User: The target is a DUF302 domain-containing protein from Pseudomonadota, and the binder is an 82-residue minibinder.

Target: MPTMADDTVLVTVSNSDFRTAHDGLVEAIESEGLVVGSILPFRDMLARTAVGGGAIPYGEAEIIQFCSSLLAAELVREDPRQLTLCPLSIALYSLAENPTGIHLAYRSPGDSTAGRRRAESLLQRIVRRAAELARLRW

Starting design: SDLERVASILRFLIRREGEDEKKQEIVEKLIEKYGEELVENAVKEAAKVLGRRGLELLRKRGFSEKIVKIYEEALEEEEKKQ

Folding the sequences together gives this model.
Amino acid sequence: MPTMADDTVLVTVSNSDFRTAHDGLVEAIESEGLVVGSILPFRDMLARTAVGGGAIPYGEAEIIQFCSSLLAAELVREDPRQLTLCPLSIALYSLAENPTGIHLAYRSPGDSTAGRRRAESLLQRIVRRAAELARLRW
Amino acid sequence: SDLERVASILRFLIRREGEDEKKQEIVEKLIEKYGEELVENAVKEAAKVLGRRGLELLRKRGFSEKIVKIYEEALEEEEKKQ
């Protein structure tokens, strides 16, 4: 799944659109019994602060944040510093040159603790379901 | 489980604005693949999650009268448990 050398996990859906993938991601989060905490309108934030007309690589871009209180409790019980993994977030974006290619990405929590492995499994399930829903339009 | 997967797809379709013809095609494909009984049970599961708002959306989104009735009856059953 990852195409990057760092901790980024990336899944790409071809022949979709941003609204469909967005709705799929929200449903995928809710199917786990969770609710979306916030949606950061990342492209719009960049556009408001772009000085000198700098190029924005995205056609659309959002960062969707959500929390599992059970998972958060486990993570901080293992190590109080692990609050930095909360809330979980998934980036959703399209590149300007390919608006029907939709990308879902997250920073892997790794596998060094049981809580981190459960967080990784949750993120993988959500992204898999969101990608499946994004493809259903056809 | 298949029930959870189909319920998730149904919730997704119920929330979406527009594209009613494509939604109906997807529901027909779900019935073909999983059978009418499982899809009807998935409608009941969606009702537990979406509640009254989901019923309003179903009526606006042009779902079949049969699906709307199944949803409404399931919602009424859930409300009696409260």

How does the binder sit?

Expert: Every structure and binding outcome here is computed, and none is measured. The binder leads with its first helix. Its R5 forms a salt bridge with target E132, R11 with E27, and R15 with E27 and E30. Binder S8 hydrogen-bonds to target E27 and R129, while F12 lies against target D23, G24 and L133. Beyond that helix, binder R16 engages target T20 and D23, and binder K22 rests on target W138.

User: Round one concerns binder R11, which lies against target E27 and pairs with its charge. If we swap in R11M, does the binder hold on any differently?

Expert: Yes, it is predicted to lose much of its hold. No reliable pose emerges. Methionine is long but uncharged, so the missing salt bridge is the likely cause.

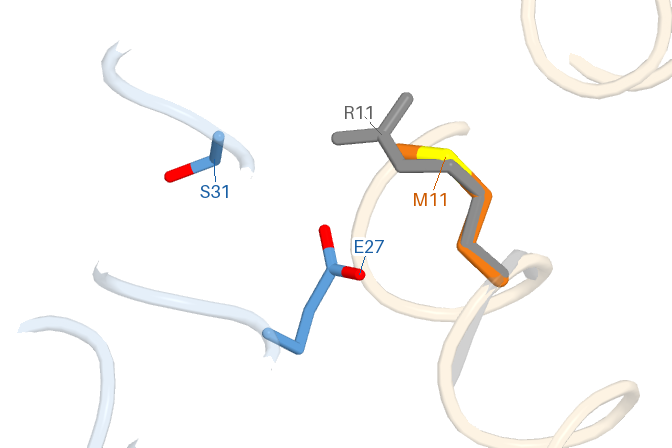
Binder R11M near target E27 and S31, with the old side chain gray, the new one orange and target residues blue. Only one of the repeated predictions is pictured each time, with dashes for its possible hydrogen bonds; the discussion ignores those that don't recur across predictions.

User: Back on the starting design, R5 pairs with target E132, R16 with D23, and K22 touches W138. What do R5E, R16A and K22D together do to binding?

Expert: They greatly weaken predicted binding, leaving the binder's placement uncertain. Removing two salt bridges and putting an acid opposite target E132 probably hurts, though no single substitution can be blamed.

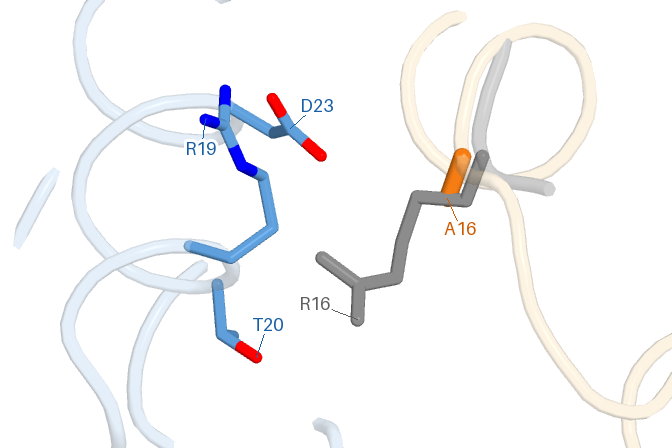
Binder R16A near target R19, T20 and D23.

User: Binder V49, in helix 3, has no stable target contact. Does V49L bind less or more avidly than the starting design?

Expert: More avidly, by prediction, so it becomes the incumbent. L49 just grazes target E30, and binder R16 stops packing against target T20. These small changes don't explain the gain.

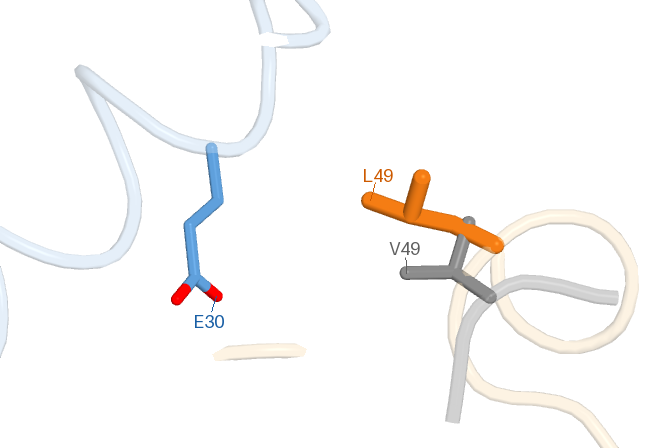
Binder V49L near target E30.

User: Binder E19, in the loop after helix 1, forms a salt bridge with target R19 and touches W138. If the binder carried E19G, would binding get stronger?

Expert: Yes, it is expected to, and E19G is kept. G19 only brushes target W138, but binder E17 gains a backbone hydrogen bond to it. Binder R16 trades packing against target R19 for T20, while F12 loses a contact with W138. Glycine may let the loop settle in a way that outweighs the lost salt bridge.

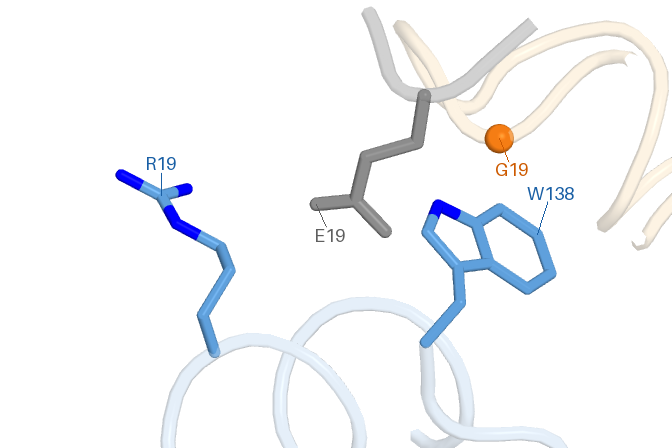
Binder E19G near target R19 and W138.

User: Binder E17 now has that backbone bond to target W138. Does E17P weaken or strengthen binding?

Expert: It strengthens modelled binding and joins the incumbent. P17 keeps the same bond, so the contacts offer no explanation. Proline restricts the backbone and may hold the loop in a suitable shape.

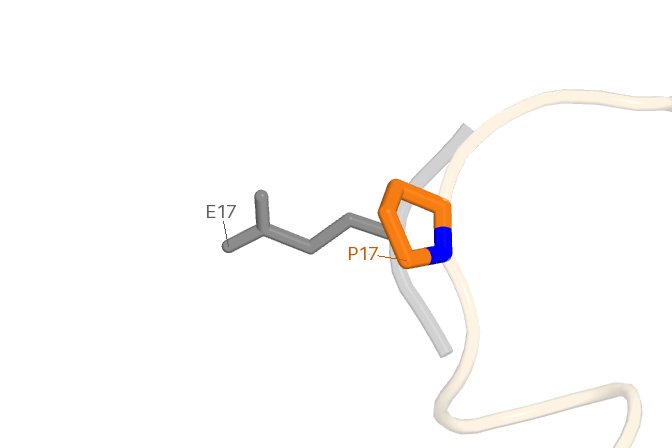
Close-up of binder E17P.

User: If we swap in P17S at that same backbone-bonded position, does the binder hold on differently?

Expert: Yes, its predicted hold is far weaker, with no dependable pose, so P17 stays. Both serine and glutamate do worse than proline here, which fits a benefit from loop stiffness.

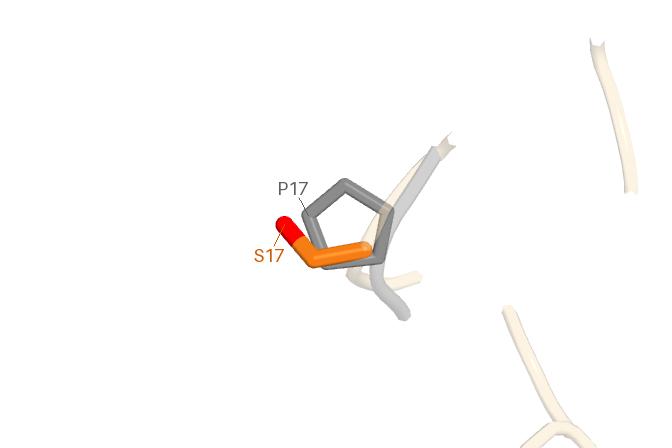
Close-up of binder P17S.

User: Binder E36 in helix 3, and E56 and R59 in helix 4, make no lasting target contact. What do E36L, E56L and R59K do?

Expert: Nothing notable; computed binding holds steady. The replacements don't engage the target either, and the incumbent stands.

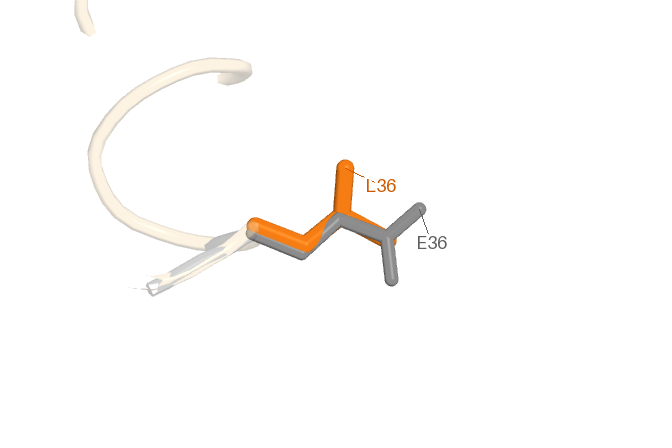
Close-up of binder E36L.

User: The binder's loop residue R16 hydrogen-bonds to target T20, forms a salt bridge with D23, and lies against both and W138. Does R16Q bind less or more avidly than the incumbent?

Expert: Far less avidly, the prediction says, and it is dropped. The binder has no convincing placement. Glutamine can hydrogen-bond, but probably lacks the reach and charge that suit target D23.

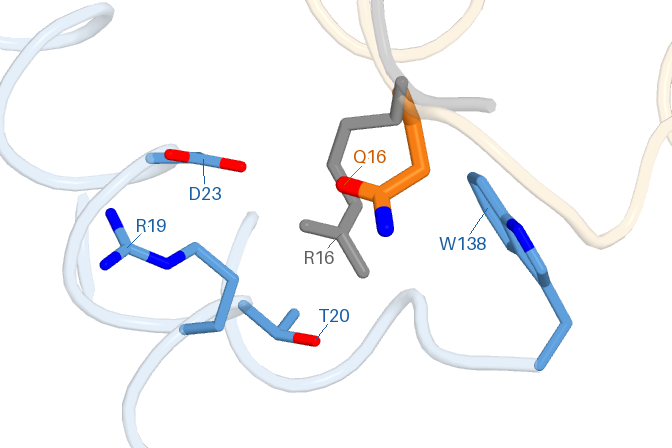
Binder R16Q near target R19, T20, D23 and W138.

User: Binder R5 and R11 pair with target E132 and E27, and K23 in helix 2 touches target W138. With R5A, R11Q and K23I, would binding get stronger?

Expert: No, it is expected to weaken sharply, so the incumbent stays. The pose is unresolved. Losing R11's charge might be enough, as round one suggests, but this round cannot separate the three substitutions.

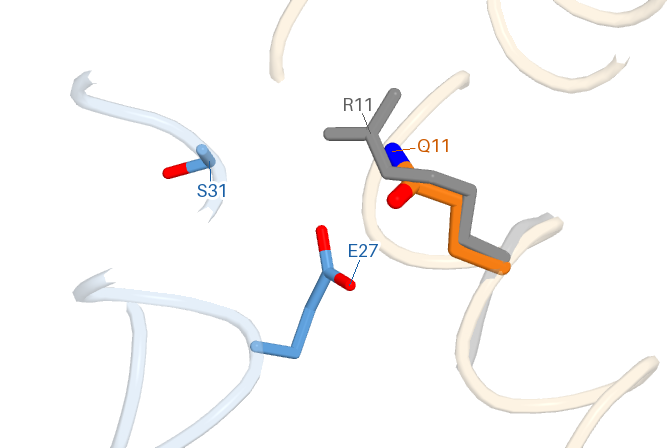
Binder R11Q near target E27 and S31.

User: Binder E76, in helix 5, has no consistent target contact. Does E76K weaken or strengthen binding?

Expert: Neither; predicted binding is steady, and the substitution is not kept. K76 finds no partner on the target, which suggests that positive charge needs the right location to help.

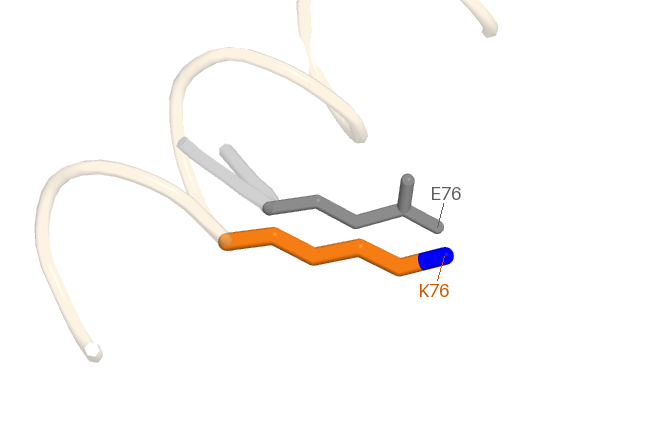
Close-up of binder E76K.

User: Binder R5 pairs with target E132, S8 bonds to E27 and R129, and I26 in helix 2 meets target L136 and W138. If we swap in R5M, S8Q and I26V, does the hold change?

Expert: Yes, much of the modelled hold is lost, and none is retained. Without a trustworthy pose, the cause is open: a missing salt bridge, crowding at position 8 or reduced hydrophobic contact could each contribute.

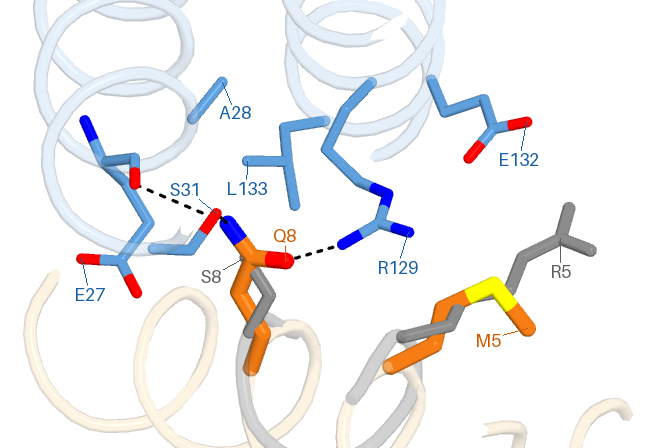
Binder S8Q and R5M with target residues including E27, R129 and E132.

User: Binder S8 fits against target E27 and R129, hydrogen-bonding to both. What does S8Y alone do?

Expert: It weakens predicted binding severely and is discarded. The binder shifts, Y8 makes no stable target contact, and binder R16 stops packing against target D23. The ring is probably too bulky for serine's space.

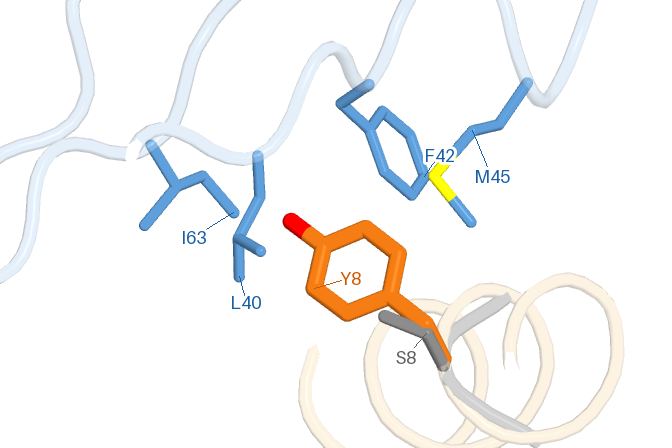
Binder S8Y, with the earlier binder overlaid on the variant's pose, and target L40, F42, M45 and I63.

User: Next to S8, binder I9 touches target L136, while R16 holds target T20, D23 and W138. Does a variant with S8V, I9T and R16Q bind less or more avidly?

Expert: Much less avidly in the prediction, with no settled pose, so the incumbent remains. R16Q was very damaging alone, so this says little about the other two substitutions.

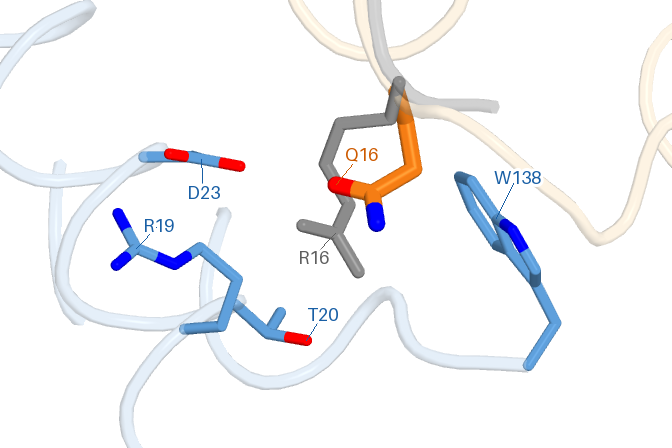
Binder R16Q beside target R19, T20, D23 and W138.

User: Binder K33 in helix 2, and L38 and K44 in helix 3, have no regular target contact. If the binder carried K33E, L38F and K44R, would binding get stronger?

Expert: Yes, computed binding gets stronger, and all three are carried forward. None engages the target, and binder S8 loses its hydrogen bond to target R129, so the contacts don't account for it. An effect on the binder's own fold is possible.

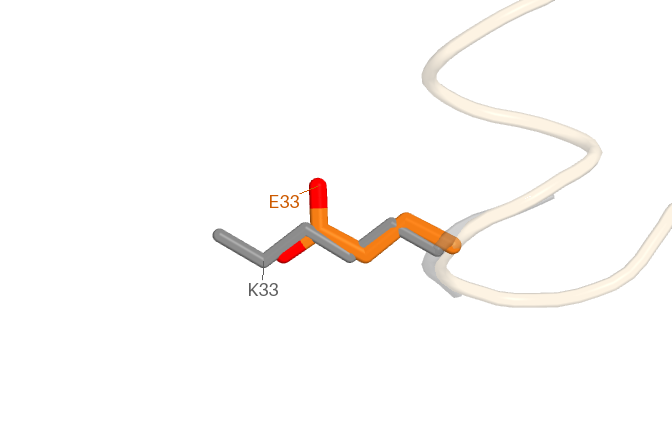
Close-up of binder K33E.

User: Binder L13, in helix 1, rests against target W138. Does L13F weaken or strengthen binding?

Expert: It weakens predicted binding, so L13 stays. F13 reaches target L136 as well as W138, but the larger, stiffer ring may fit less comfortably despite the added contact.

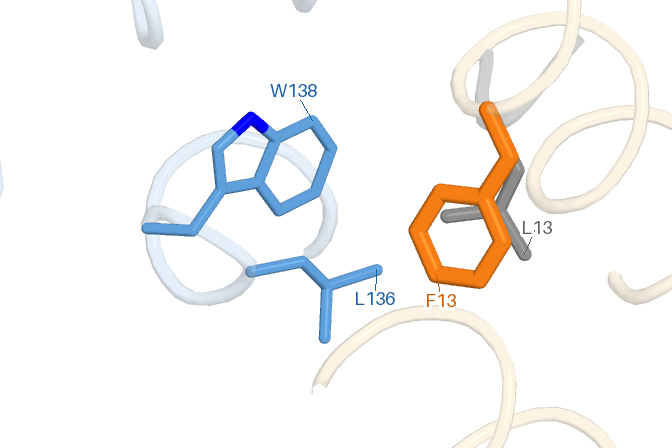
Binder L13F near target L136 and W138.

User: Binder F12 lies against target D23, G24, L133 and L136. If we swap in F12I, does the binder hold on any differently?

Expert: Yes, it is predicted to hold far less well, and F12 stays. I12 touches target D23, E27, L133 and W138, but not G24 or L136. Binder E4 and S8 gain hydrogen bonds to target R129, and I9 reaches W138. However, binder R5 and S8 lose packing against target E132 and R129, and R16 loses its hydrogen bond to T20. A flat ring probably covers the space over target G24 better than branched isoleucine.

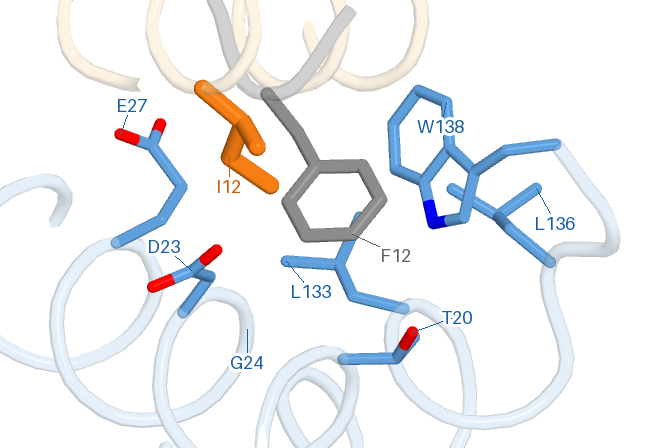
Binder F12I with target residues including D23, G24, E27, L133 and W138.

User: Which design is best overall, and what does this target want?

Expert: The incumbent carrying E17P, E19G, K33E, L38F, K44R and V49L is best. Its predicted binding is far better than the starting design's, and its interface is modelled with confidence.

Final design: SDLERVASILRFLIRRPGGDEKKQEIVEKLIEEYGEEFVENAVREAAKLLGRRGLELLRKRGFSEKIVKIYEEALEEEEKKQ

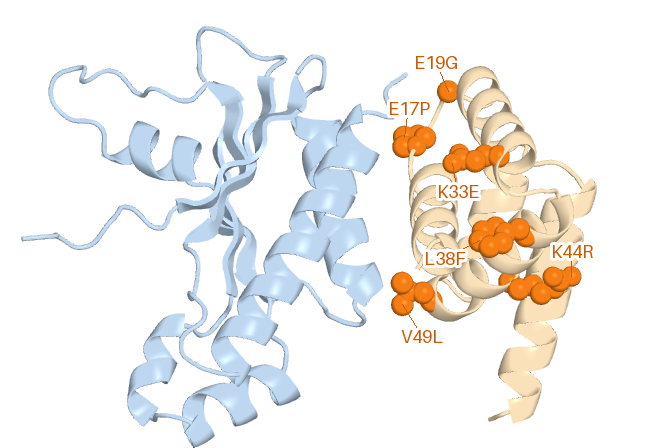
The final complex, with the target pale blue, the binder pale orange and side chains that differ from the start as orange spheres.

The predictions favor an interface carried by helix 1 and the following loop, with arginines facing the target's acids. The evidence is clearest for binder R11 at target E27 and binder R16 at target D23. Binder R5 and R15 also form salt bridges, but neither is changed alone.

They also favor a small polar residue at binder position 8, an aromatic ring at 12 and leucine at 13. Binder I9 and I26 cover target L136, while K22 and K23 lie against W138. The binder's loop does best with proline at 17 and glycine at 19, with P17 and G18 making backbone hydrogen bonds to target W138.

The predictions argue against neutralizing binder R11 or R16, putting rings at 8 or 13, replacing the ring at 12 with isoleucine, or loosening the loop at 17.